Scientist: The target is an ImmA/IrrE family metallo-endopeptidase, possibly one domain of it: MEIERKIRQLIHQYKTDNPFALAEAKNIHVIYGDLGGKLGNYLKYKRSKFILIDDKRTPQDMLNFVCAHELGHALCTPDDNTQWLKTYTMSINANKVEHVANRFAVELLLNDEYISNNKDRSLYDLAKCRGVPEQFIQLKNE

The starting design is an 85-residue minibinder: GPEELEERFNKALNALIAGRAKVEAEGYATEEFLEEMLPAFSEAYDAIMEIRDRGLVTKKQFLEQIRKVFVNFLFFSQRMIELLQ

Predicted complex (target, then binder):
């Protein structure tokens, strides 16, 4: 429920559910490039926050999900101290952190306003439209 | 001055690019190599942030240059992760 309330607050405050627009509103720089196999990454270095996306490996229709996932790291999970890149690369317990980020992405892209404005379409179809992978649909309202 | 700041950035960025080329040739990066490259990353980052703060580049130019800094450096981290797997 915390994530759902946070999503409603973000959409209300910034008048958008677009993860790229929300990143800009939160002063998070979105940059694109080869990430060596990962589709996205979030990091904070010194005073600045960055979302990195591999837009060549990421299908065009999944860019919103990848951005939303990394935004979830930025807004919802404990700070992964990127000043200590060794810690990032050597000792990551990714399962819990990734679950929260995936829940954030699902709740943002399949938010209640979006669903209510598209009542004639199934949740599965709406997820496809916004690039939410089928296996993550079950995270809605978890 | 502005010229010195740009030279500082380019020198540090070129060090990252050269490091990437070495890792591409070897196929992996060690933790020692990642730590060796940290000064170049920090220098490139500090220089481009100062260039941005002094208004010497557009927002588009800044994002392009900071992208190069991160993409080249994170390449080392990915190759180290693959070695550990």
């Amino acid at each position: 429920m915390e994530i759902e309330r946070k999503i409603r607050q973000l959409i209300h405050q910034y008048k958008t559910d677009n993860p790229f627009a929300l990143a800009e509103a939160k002063n998070i720089h979105v940059i694109y490039g080869d990430l060596g196999g990962k589709l996205g990454n979030y990091l904070k270095y010194k005073r600045s926050k960055f979302i990195l996306i591999d837009d060549k490996r990421t299908p065009q229709d999944m860019l919103n999900f990848v951005c939303a996932h990394e935004l979830g790291h930025a807004l919802c999970t404990p700070d992964d101290n990127t000043q200590w890149l060794k810690t990032y690369t050597m000792s990551i317990n990714a399962n819990k952190v990734e679950h929260v980020a995936n829940r954030f992405a699902v709740e943002l892209l399949l938010n209640d306003e979006y669903i209510s404005n598209n009542k004639d379409r199934s949740l599965y179809d709406l997820a496809k439209c916004r690039g939410v992978p089928e296996q993550f649909i079950q995270l809605k309202n978890e | 001055g502005p010229e010195e700041l740009e030279e500082r950035f380019n020198k540090a960025l070129n060090a990252l690019i050269a490091g990437r080329a070495k890792v591409e040739a070897e196929g992996y990066a060690t933790e020692e190599f990642l730590e060796e490259m940290l000064p170049a990353f920090s220098e490139a980052y500090d220089a481009i942030m100062e260039i941005r703060d002094r208004g010497l580049v557009t927002k588009k130019q800044f994002l392009e240059q900071i992208r190069k800094v991160f993409v080249n450096f994170l390449f080392f981290s990915q190759r180290m992760i693959e070695l550990l797997q």

Where do they meet?

Colleague: Binder helix 3 lies across target strands bearing I31, L43, F50 and L52, while helix 2 meets target Y45 and the loop residues K46 and R47. Every structure and binding effect here is computed, and none is measured.

Scientist: Could F70M/F73Y cost the binder some of its grip?

Colleague: No, the predicted grip tightens greatly, and this becomes the incumbent. On helix 3, flexible M70 keeps the phenylalanine's contacts with target I31, L43 and F50, trading L52 for Y45. Binder position 73 leaves target L85 for L43 and Y45. The pose shifts, and target Y45 gains a hydrogen bond to the backbone of binder S42 as binder F41 draws away. Neither swap can be credited alone.

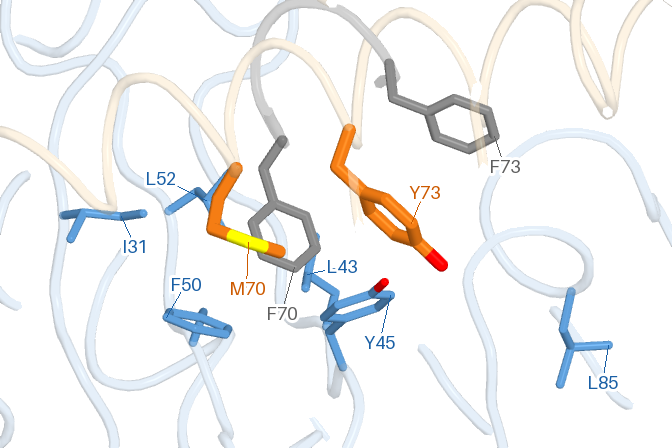
F70M/F73Y near target I31, L43, Y45, F50, L52 and L85, with old side chains gray, new ones orange and target residues blue. Only one of the repeated predictions is pictured each time, with dashes for its possible hydrogen bonds; the text goes by what most predictions agree on, which may be fewer bonds.

Scientist: What does L74F do to binding?

Colleague: It strengthens predicted binding and is kept. Leucine here on helix 3 touches target L35, whereas phenylalanine also reaches K38, N41 and L52. The broader ring probably covers surface that leucine leaves open.

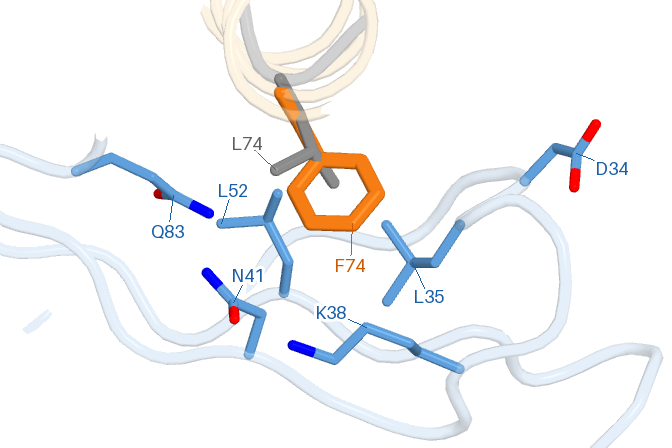
L74F beside target L35, K38, N41 and L52.

Scientist: Weaker or stronger: the binder with D46Q?

Colleague: Much weaker in the prediction, so D46 stays. This helix 2 aspartate forms a salt bridge with target K46, while neutral glutamine finds no lasting partner. Binder S42 also loses its hydrogen bonds to target Y45 and K46, suggesting that the charge pair steadies its surroundings.

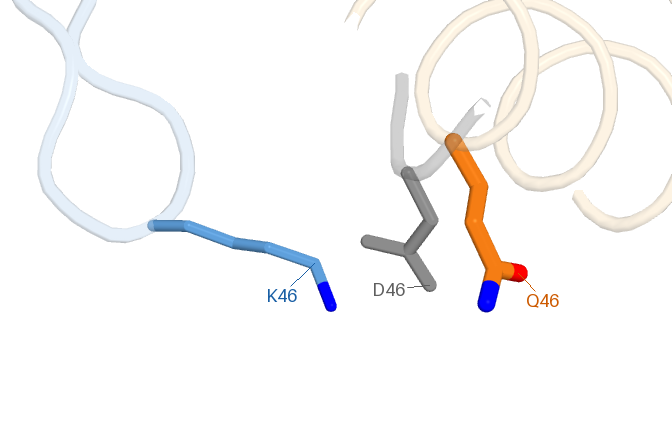
D46Q beside target K46.

Scientist: Tell me whether F62E leaves binding better or worse than the incumbent's.

Colleague: Far worse, as modelled, and it is dropped. On helix 3, F62 only grazes target H29, and glutamate makes no stable contact. The binder shifts, losing the salt bridge from its K59 to target E24. Perhaps the ring supports the binder's own packing, which a charge would disturb.

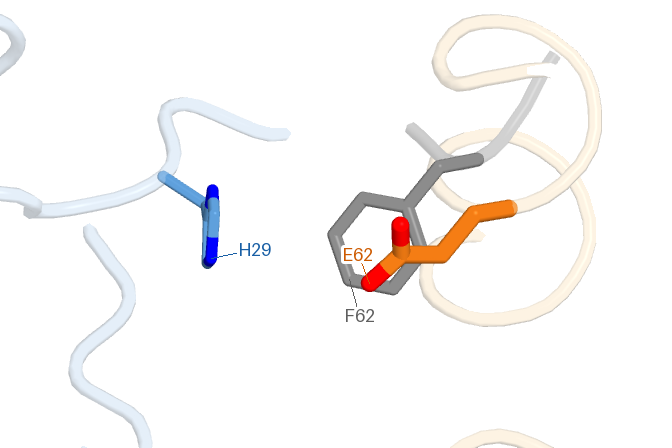
F62E beside target H29.

Scientist: True or false: R67G changes binding very little.

Colleague: False; predicted binding improves, giving a new incumbent. The helix 3 arginine rests against target I31 and Y32, while glycine just brushes I31. Binder V71 now meets target G33, and binder L84 meets target Y88. Target R47 loses both a salt bridge with binder D53 and a repulsive approach by binder R52. Glycine usually destabilizes helices, but here it may allow closer seating.

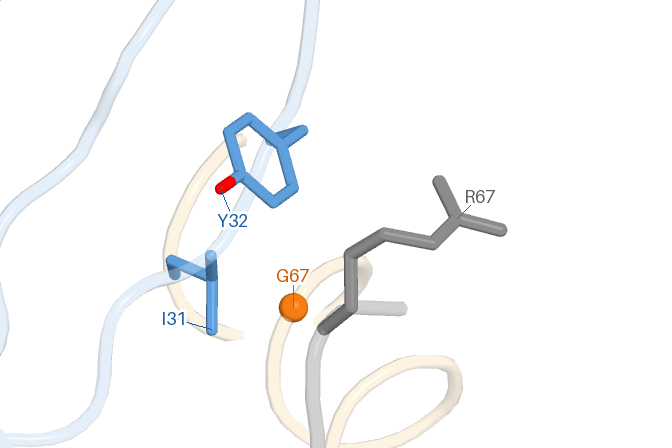
R67G beside target I31 and Y32.

Scientist: Explain how A15K changes binding.

Colleague: It leaves computed binding about as is. Neither residue at this helix 1 position holds a target contact, and the incumbent keeps alanine.

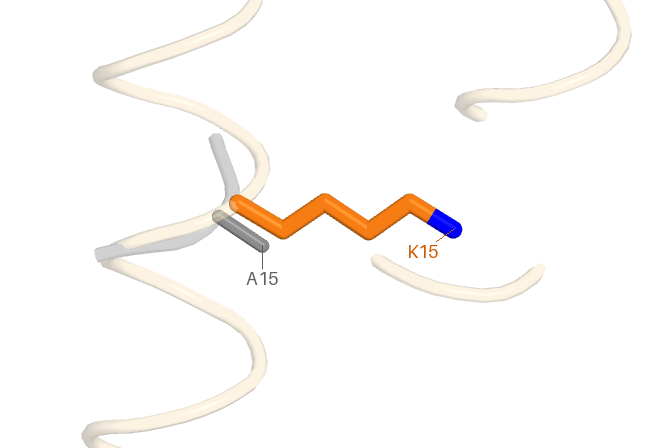
A15K, with no target residue close enough to draw.

Scientist: Could F62H loosen the binder's hold?

Colleague: Yes, the predicted hold loosens sharply, so F62 remains. Histidine gives up the faint contact with target H29. Elsewhere, binder M80 leaves target W84 and binder I81 reaches target Y88. Those changes hardly explain the size of the loss, but with glutamate also faring poorly, position 62 seems to need a hydrophobic side chain.

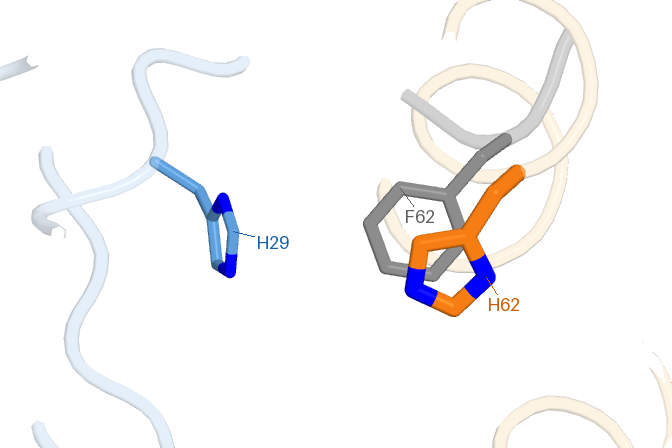
F62H beside target H29.

Scientist: What does M49H/K59N do to binding?

Colleague: It greatly weakens modelled binding, and neither swap is kept. Position 49 on helix 2 skims target S48 either way. On helix 3, the shorter, uncharged N59 loses lysine's salt bridge with target E24. The pose moves, and binder S42 loses its hydrogen bonds to the target. The missing bridge is a plausible cause, though this step doesn't isolate it.

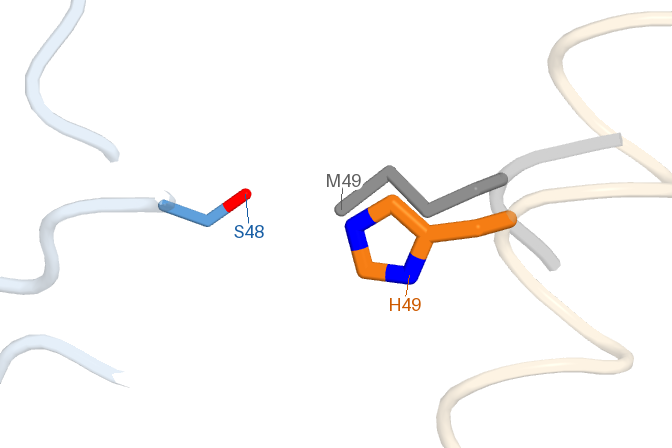
M49H beside target S48.

Scientist: Weaker or stronger: the binder with S77N?

Colleague: Neither, by prediction, so S77 stays. This helix 3 position moves from target W84 to Y88, as does binder M80, and binder I81 also picks up Y88. Exchanging one aromatic neighbor for another looks like an even trade.

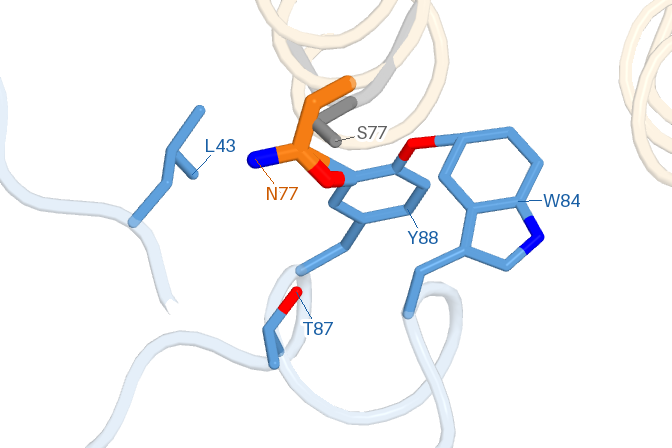
S77N near target L43, W84, T87 and Y88.

Scientist: Does G67F/M70Y bind better or worse than the incumbent?

Colleague: It is predicted to be far worse and is set aside. In the incumbent, G67 lies by target I31, and M70 nestles among target I31, L43, Y45 and F50. The variant cannot be placed reliably, so its contacts are unknown. Two rigid rings on one helix face may crowd the strands.

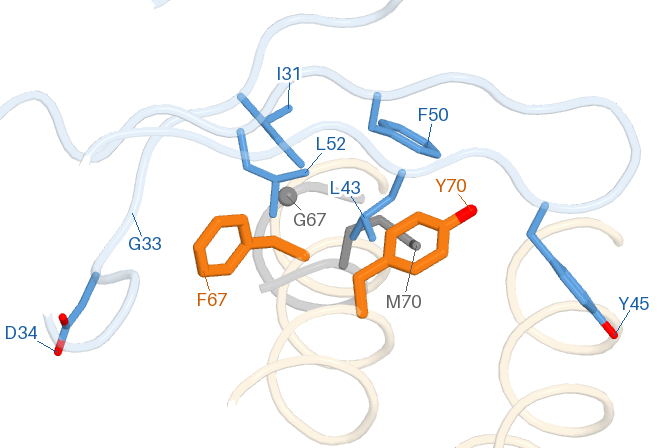
G67F/M70Y near target I31, G33, L43, Y45, F50 and L52.

Scientist: True or false: G67I makes little difference to binding.

Colleague: False; computed binding deteriorates badly, and glycine stays. Isoleucine presses on target I31, which glycine hardly reaches. Yet binder K59 loses its bridge to target E24, and binder S42 its backbone hydrogen bond to target Y45. The branched side chain may wedge the helix away from its better position.

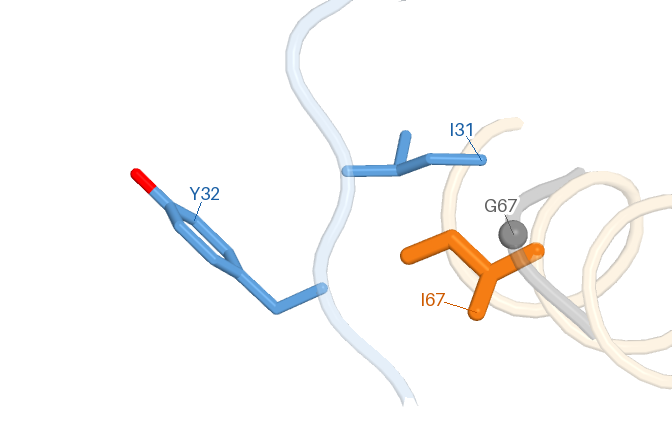
G67I beside target I31 and Y32.

Scientist: Briefly, how does F76Y change binding?

Colleague: Expected binding holds steady, and the incumbent stands. Either ring on helix 3 lies against target W84, so the added hydroxyl seems to offer little. Binder M80 and L84 lose their respective contacts with target W84 and Y88 at no evident cost.

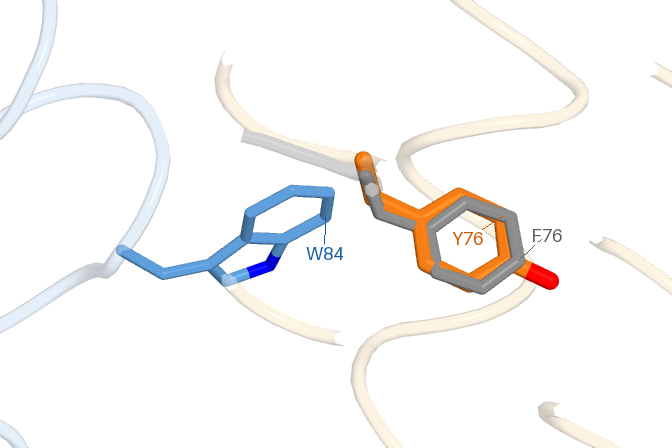
F76Y beside target W84.

Scientist: Could V71N/F76M cost the binder some grip?

Colleague: Yes, a great deal of its predicted grip, so both swaps are discarded. On helix 3, V71 sits against target G33, whereas asparagine hydrogen-bonds to the backbone of target Y32. Methionine at 76 loses the ring's contact with target W84. The pose shifts, and binder M70 leaves target Y45. A new hydrogen bond may not repay the lost packing, but the swaps' effects can't be separated.

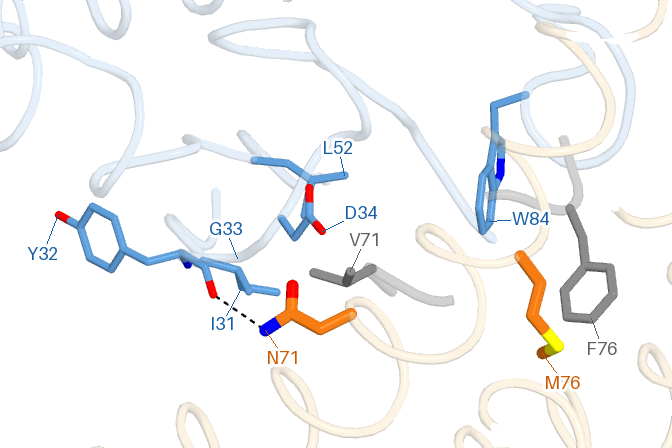
V71N/F76M near target Y32, G33 and W84.

Scientist: What does R20H/I66W do to binding?

Colleague: It weakens predicted binding severely, and the incumbent is unchanged. On helix 1, histidine loses arginine's light touch on target D34. On helix 3, tryptophan adds target I31 to isoleucine's contact with F50, but binder S42, M70 and Y73 all lose interactions with target Y45. Its bulk may displace them, although R20H could share the blame.

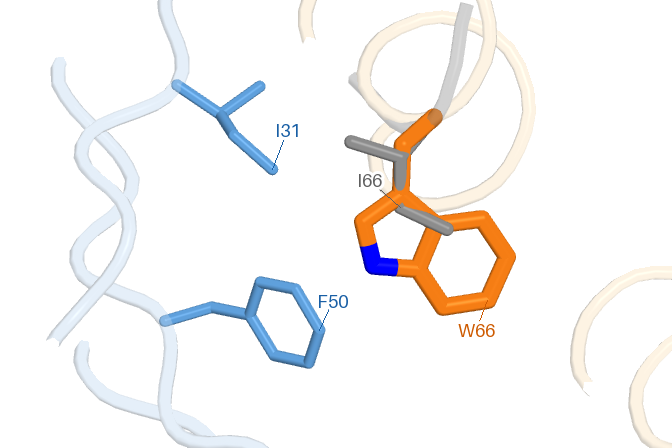
I66W beside target I31 and F50.

Scientist: Weaker or stronger: the binder with F41A?

Colleague: Stronger, as modelled, and it becomes the incumbent. Both side chains on helix 2 scarcely reach target Y45, so direct contact doesn't explain it. Binder R20 gains a hydrogen bond to the backbone of target D34, and binder V71 reaches target L35. In several poorer variants, F41 leans on target Y45 while binder S42 loses its backbone bond there, so removing the ring may discourage that arrangement.

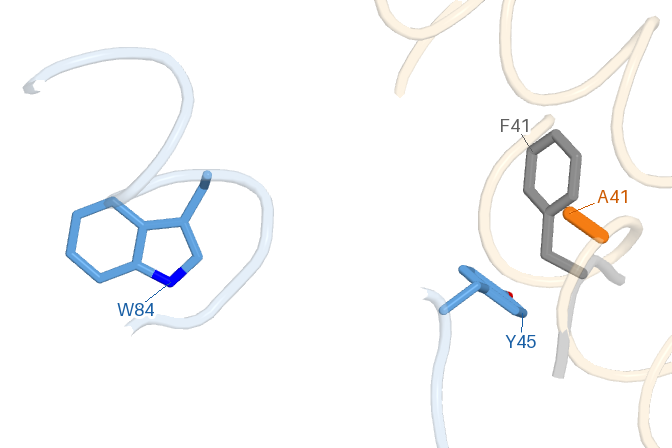
F41A near target Y45 and W84.

Scientist: Tell me whether G67F alone leaves binding better or worse.

Colleague: Far worse in the prediction, so glycine is retained. Where glycine only grazes target I31, the ring touches I31, Y32, G33, L35 and L52. But the binder shifts, its R20 loses both bonds to target D34, and its K59 loses target E24. As with arginine and isoleucine, more local contact seems to come at the expense of overall fit.

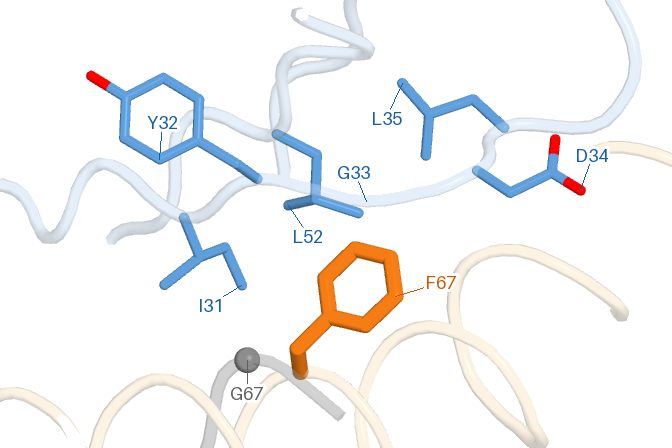
G67F near target I31, Y32, G33, D34, L35 and L52.

Scientist: Which design comes out best overall?

Colleague: The one carrying F41A/R67G/M70 in place of F70, along with F73Y/L74F, is predicted to bind far better than the start, with a confidently modelled interface: GPEELEERFNKALNALIAGRAKVEAEGYATEEFLEEMLPAASEAYDAIMEIRDRGLVTKKQFLEQIGKVMVNYFFFSQRMIELLQ

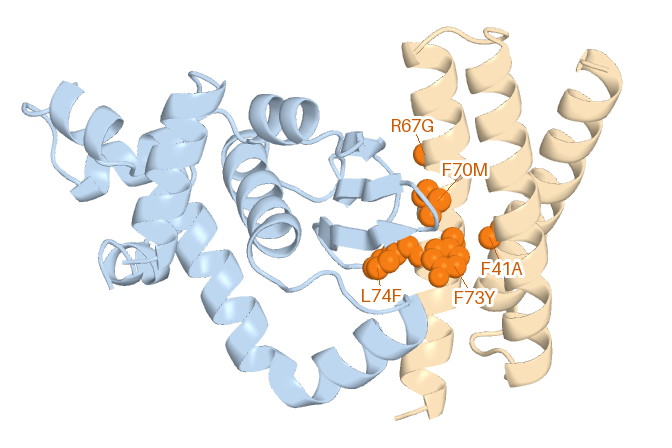
The final complex, with the target pale blue, the binder pale orange and the side chains changed by F41A/R67G/F70M/F73Y/L74F as orange spheres.

Scientist: So what does this target want from a binder?

Colleague: The predictions favor a largely hydrophobic helix 3 face over the target's strands. Binder I66 covers target F50, and flexible M70 fits among I31, L43, Y45 and F50. Compact binder V71 meets target G33 and L35, aromatic Y73 lies on target L43 and Y45, and the broad F74 ring spans target L35, K38, N41 and L52.

Around that face, they favor complementary charges: binder D46 with target K46, binder K59 with target E24, and binder R20 with target D34. Binder S42 adds hydrogen bonds to target Y45 and K46, and binder Y45 to target S48.

Within the binder, they also favor glycine at 67, alanine at 41 and phenylalanine at 62, while A15K, F76Y and S77N make little difference. They disfavor bulk at 67, polar residues at 62 and losing the charge at 46. Large rings at 66 or 70 and asparagine at 59 or 71 look risky too, though that evidence comes only from paired swaps.